A phenylalanine on one of the target's helices lies amid the site studied here, with other aromatic side chains and a lysine nearby. The target is a polymerase beta nucleotidyltransferase domain-containing protein from Caldisericota, possibly just one domain of it, and the binder is a nanobody. All structures and binding effects are predictions and may be mistaken.

Target sequence: MEEIKKITKILLKKRFITFAILFGSFATHKAKETSDIDLGIFLKKNLTILDLGELVSELETITKRQIDIVTLNKLYEENPSFAYSIITTGKVLFTKDKNALSEYKTKVFLYYFDFKPTLRLINEAFIKRISEGRIGDRNYTG

Starting nanobody: QVQLQESGGGLVQPGGSLRLSCAASGTTSSGIGMGWYRQAPGKERELVASIVFGRHTKYAESVEGRFTISRDNVKNTLYLQMNSLKPEDTAMYYCRDIFLDSWGQGTQVTVSS

Folding the sequences together gives this model.
């Protein structure tokens, strides 16, 4: 718990991170003394391998645990099952943009259920309406 | 914020059935992505079933064919029908709004003879 609060503070200060999700054993309340900390981060811009390595090193110094970082930005395209697992079992540590997070969860659901061709055709405003709960306001059959 | 309240747990014999309910209240509940989760003592919390866009369901392999997730949009209530219950299904069961990352308090299910 205390390690997660320290991680969250550090990640919040990184201007290039829009939101972060804790997953794995720490998110499912099964972490052990030797457990790794698994983090998904959504970036405003691509980071170099060196930049990611510096972030991992900073977090490992503070927590004294192995830190695994996954970049979330295209994960739903590359590994929809993994992306689905992260959003369904993970814990959102923070978001600086609630619309971006909701849109991401929507894309994960669409890609996981094999709707990716349809997603290319979906208007950005429509995706934001779903993500903000506007579909529920219209009493869709869902 | 959405408020979630589970009910329907209890003690049941192997082979029995229970129906869990999760009443959602609040001004912003979307119901777009909802799930049932469980945690047995000493085990990780696991996803049991999810329902997305009101119709796309996913189940853990251990419960497929025995459990059914559904949602009543009029009552704003999520259900988990649990049939053919086994001792291995004993756990605290939680509902969650995945979009809002909101959790209920949980309801205990105990399957024992």

Numbering is sequential along each chain, not by an antibody scheme. Residues belong to the nanobody unless marked as the target's. Each round mutates the parent sequence, the best design so far.

## Round 1

K58T with F99E is expected to reduce affinity, and the parent sequence stays. K58 in CDR2 hydrogen-bonds to and rests against target Y112, while F99 in CDR3 packs against target S102, K105, T106 and S131. The variant cannot be placed reliably. Threonine may be too short, or glutamate too costly to bury.

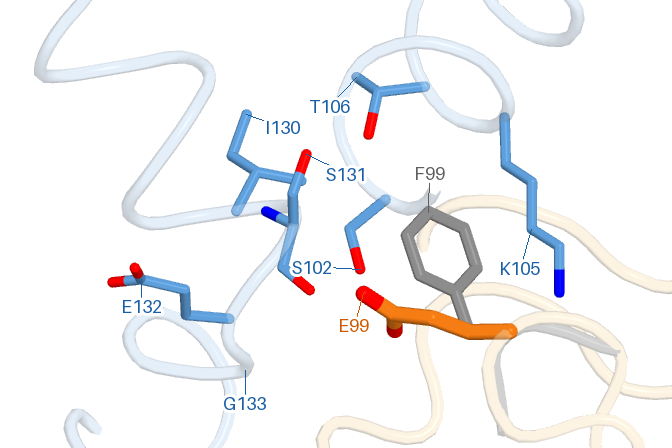
F99E (old side chain gray, new orange) overlaid on the parent pose near target S102, K105 and T106 (blue). In every panel, a dashed line is a polar contact in that particular model; some don't hold up in repeat predictions, and the text doesn't count them.

## Round 2

The CDR3 pair I98M and D101T scores below the parent sequence and is dropped. I98 lies against target T88 and makes a backbone hydrogen bond to target K105; D101 grazes target V92 and K105. The new pose is uncertain, but losing a branched side chain or a negative charge near the lysine could be responsible.

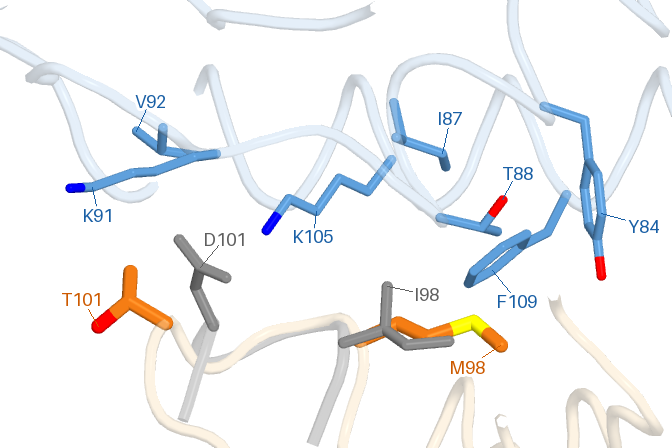
I98M and D101T near target T88, V92 and K105.

## Round 3

H56Y with L100Y is predicted to boost binding and becomes the parent sequence. In CDR2, Y56 packs against target F113 and F115, as histidine does. In CDR3, Y100 only brushes target K105, like the leucine it replaces. A larger ring may suit the phenylalanines, but the unchanged contacts do not explain the gain.

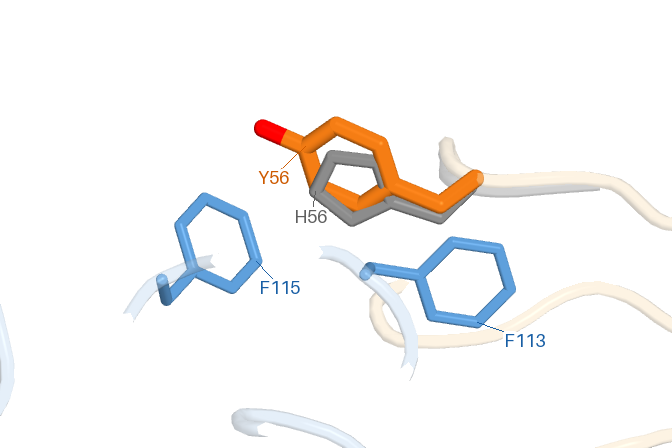
H56Y beside target F113 and F115.

## Round 4

A large predicted loss follows T57V with D101S, and neither is kept. T57 in CDR2 hardly reaches target F113, whereas D101 forms a salt bridge with target K105 in the current parent sequence. Serine cannot supply that charge, a plausible cause, although the variant has no dependable pose.

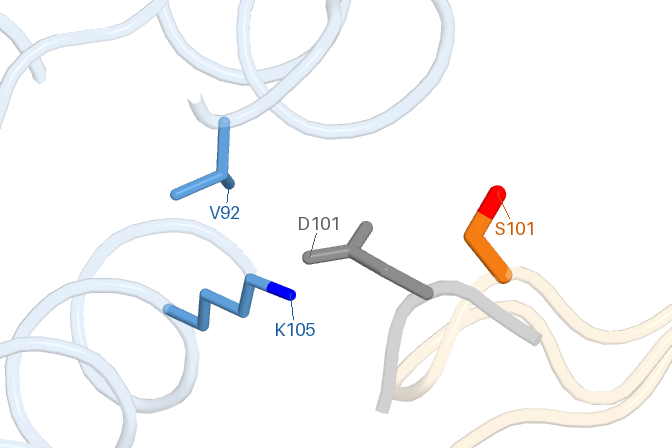
D101S beside target V92 and K105.

## Round 5

Y100V with D101G scores far below the parent sequence and is discarded. Y100 has only a glancing contact with target K105, but glycine again removes the salt-bridging aspartate and may loosen CDR3. With the pose unresolved, the two effects cannot be separated.

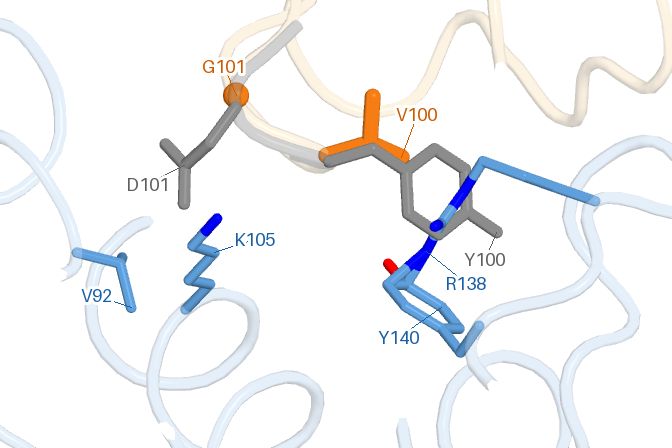
Y100V and D101G with target V92, K105, R138 and Y140.

## Round 6

T28S with F99I is expected to enhance affinity, and both are carried forward. In CDR1, T28 skims target D137, while S28 has no lasting contact. I99 keeps phenylalanine's packing against target S102 and K105 and its backbone hydrogen bond to the latter, but exchanges target S131 for F109. The compact hydrophobic side chain may fit this helix better.

The pose also shifts. Framework E44 gains packing against target T28, and R96 in CDR3 approaches the like-charged target K105. I32 in CDR1 leaves target F109, and I98 leaves target T88.

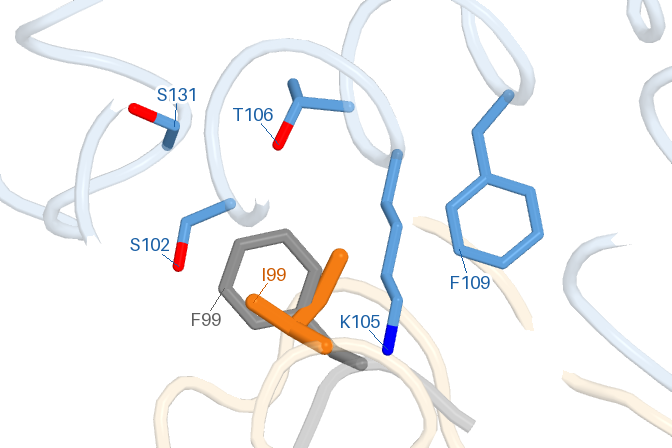
F99I among target S102, K105, T106, F109 and S131.

## Round 7

I98M with I99R is predicted to diminish binding sharply, so the parent sequence stands. Both isoleucines pack against target F109 and hydrogen-bond through their backbones to target K105. No reliable pose emerges. Arginine would bring a positive charge beside the lysine, and flexible methionine may support the loop less well.

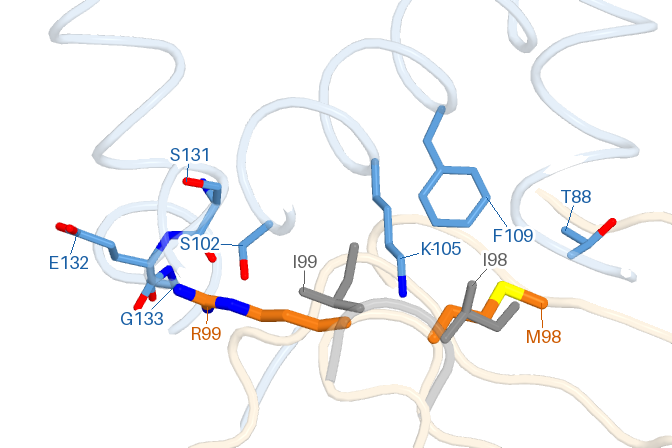
I98M and I99R overlaid on the parent pose near target S102, K105 and F109.

## Round 8

S29L with T57F scores about level with the parent sequence and is not adopted. Position 29 in CDR1 makes no persistent contact as either residue, and F57 gives up threonine's marginal contact with target F113. The added hydrophobic bulk apparently finds nothing to cover.

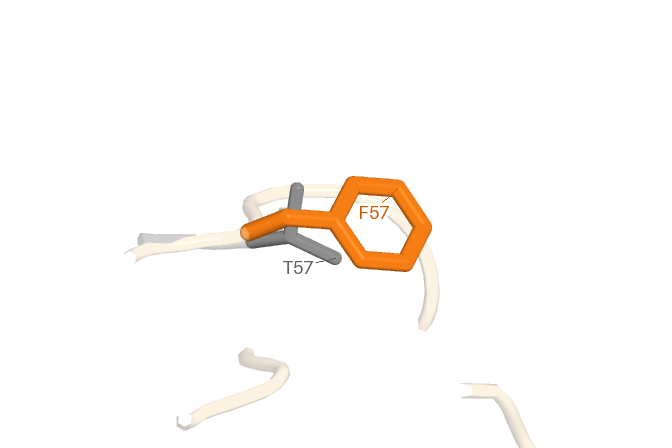
T57F, with no target residue close enough to draw.

## Round 9

S30L with S50I brings a large predicted gain and gives the new parent sequence. Position 30 in CDR1 has no stable contact before or after. In CDR2, S50 hydrogen-bonds to target Y84, whereas I50 packs against both target Y84 and F109. K58 loses its hydrogen bond to target Y112. Covering the aromatic rings seems to outweigh the lost polar bonds, though L30 may contribute indirectly.

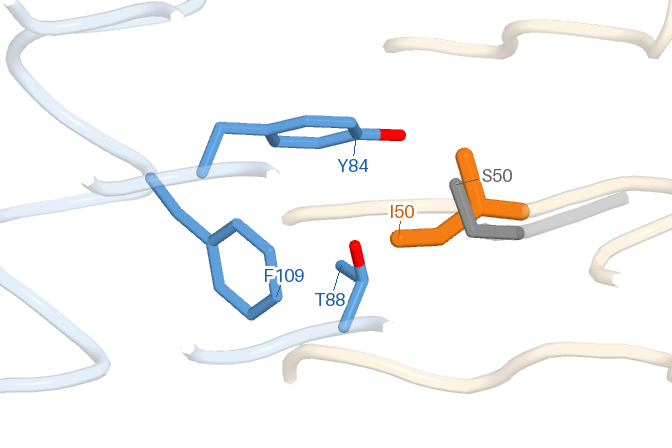
S50I beside target Y84, T88 and F109.

## Round 10

G31A with Y100R is expected to reduce affinity and is set aside. A31 in CDR1 grazes target G133, where glycine has no regular partner. Y100, which now packs against target I135, gives way to an arginine that hydrogen-bonds to the backbone of target E132. F53 in CDR2 loses contact with target T106. The new bond may not make up for the lost packing, or alanine may strain CDR1.

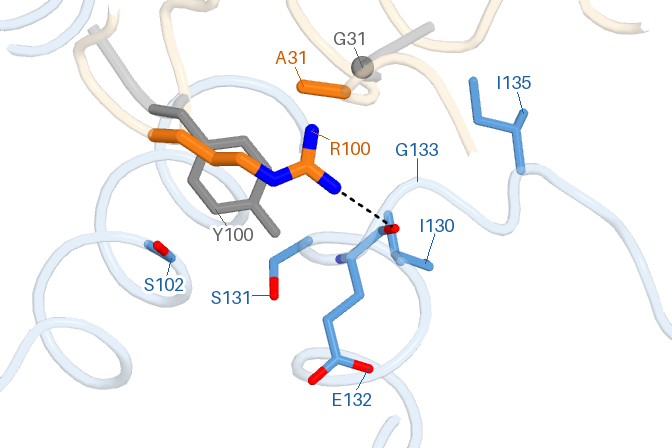
G31A and Y100R near target E132, G133 and I135.

## Round 11

Predicted binding is essentially unchanged by Y56S with Y100S, and the parent sequence is retained. S56 still meets target F113, while S100 lets go of target I135. Neither ring appears essential here, which suggests that losing the contact with target I135 does not alone explain round 10.

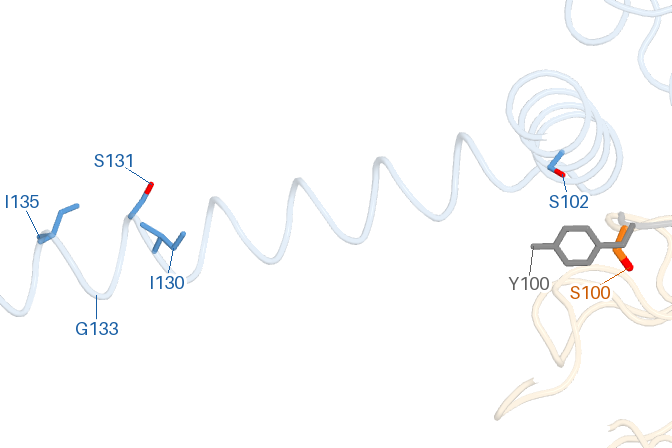
Y100S near target I130, S131 and I135.

## Round 12

R55S with D101F scores well below the parent sequence, a large drop, and is rejected. R55 in CDR2 has no consistent partner, and D101 now only skirts target V92 and K105. The variant's pose is uncertain. Such slight contacts explain little, but aspartate may help through nearby charge or loop shape.

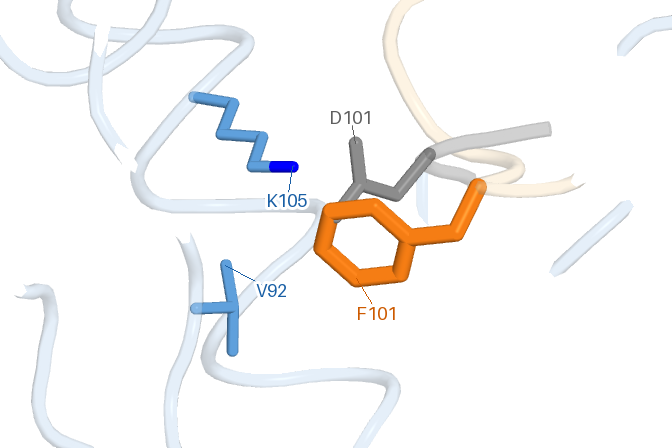
D101F overlaid on the parent pose beside target V92 and K105.

## Round 13

L30I with F53I is predicted to diminish binding greatly and is not carried forward. Position 30 remains without a steady contact. F53 spans target T106, F109 and L110, but I53 reaches only target L110. The broad ring probably covers helical surface that isoleucine cannot.

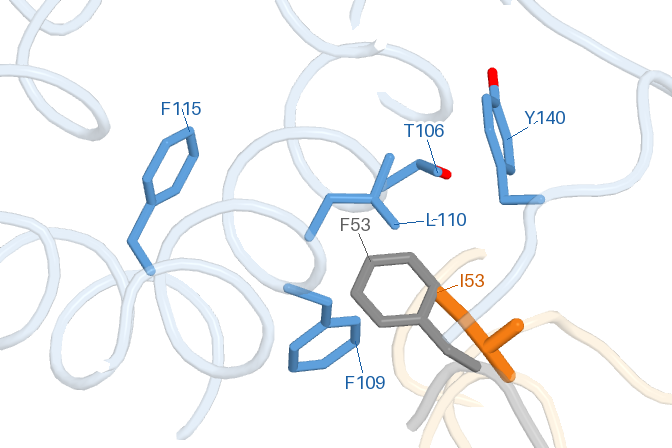
F53I near target T106, F109 and L110.

## Round 14

The CDR2 pair I50S and V52I gives a predicted loss, leaving the parent sequence in place. S50 recovers the hydrogen bond to target Y84 but forfeits the packing against target Y84 and F109. I52, like valine, lies against target F109 and F113. The pose shifts, and F53 parts from target T106. Together with round 9, this points to hydrophobic bulk at position 50, although I52 may share responsibility.

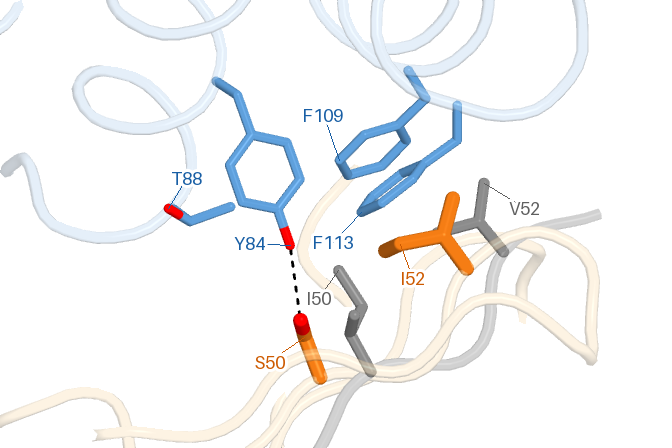
I50S and V52I with target Y84, F109 and F113.

## Round 15

I99D with D101K is expected to reduce affinity severely, and both are discarded. Aspartate replaces the isoleucine packed against target S102, K105 and F109, and lysine reverses the charge at the edge of target V92 and K105. No trustworthy pose results; charge burial and repulsion are both plausible causes.

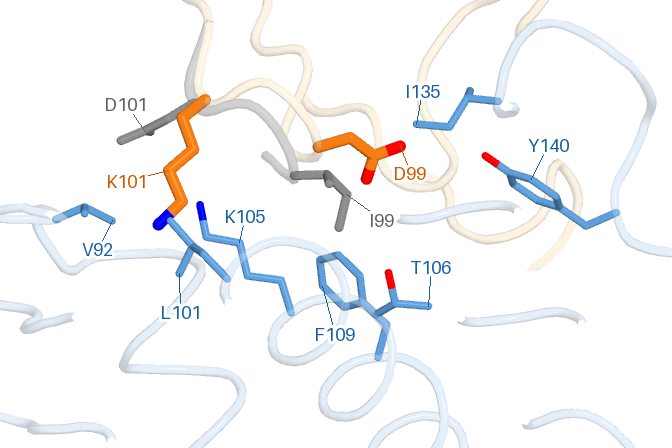
I99D and D101K overlaid on the parent pose near target V92, K105 and F109.

## Round 16

G33Y with I98V yields a large predicted loss and is not kept. G33 in CDR1 lies just within reach of target F109, which I98 packs against while its backbone bonds to target K105. The variant cannot be positioned with confidence. Tyrosine may crowd this space, and valine may underfill it.

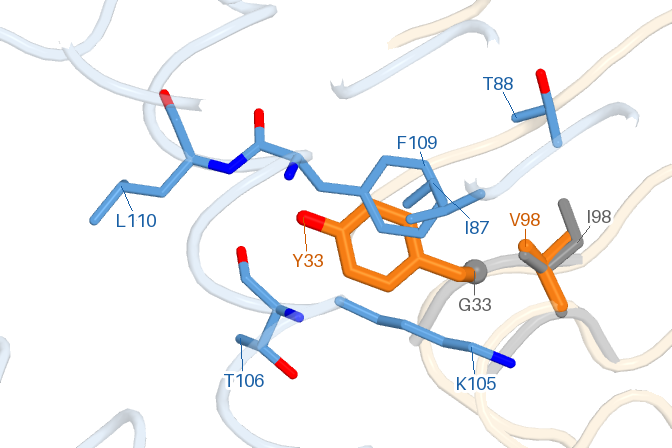
G33Y and I98V overlaid on the parent pose near target K105, T106 and F109.

## What the predictions favor

The best design comes from round 9 and carries T28S, S30L, S50I, H56Y, F99I and L100Y. It scores far above the starting nanobody, with a confidently modelled interface.

Final nanobody: QVQLQESGGGLVQPGGSLRLSCAASGTSSLGIGMGWYRQAPGKERELVAIIVFGRYTKYAESVEGRFTISRDNVKNTLYLQMNSLKPEDTAMYYCRDIIYDSWGQGTQVTVSS

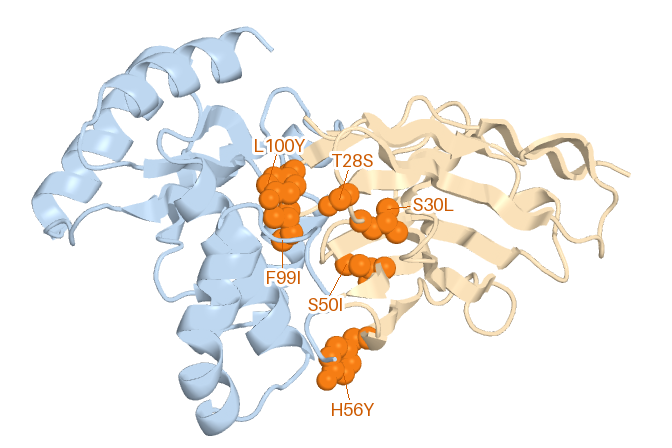
The final complex, with the target pale blue, the nanobody pale orange and mutated side chains as orange spheres.

The predictions favor hydrophobic cover around target F109: branched side chains at I50, V52, I98 and I99, and an aromatic ring at F53. I50 also covers target Y84, and V52 covers target F113. Backbone hydrogen bonds tie I98 and I99 to target K105, while framework Y37 and CDR3 R96 bond to the backbone of target T88. At the margins, I32 packs against target T106, I130 and I135, and E44 against target T28, H29 and K30.

Positions 56 and 100 tolerate serine, and added bulk at 29 and 57 brings no predicted benefit. Because mutations come in pairs, individual effects remain inferences. The predictions nevertheless argue against charge at 99, replacing I98 or D101, smaller side chains at 50 or 53, and possibly a large one at 33.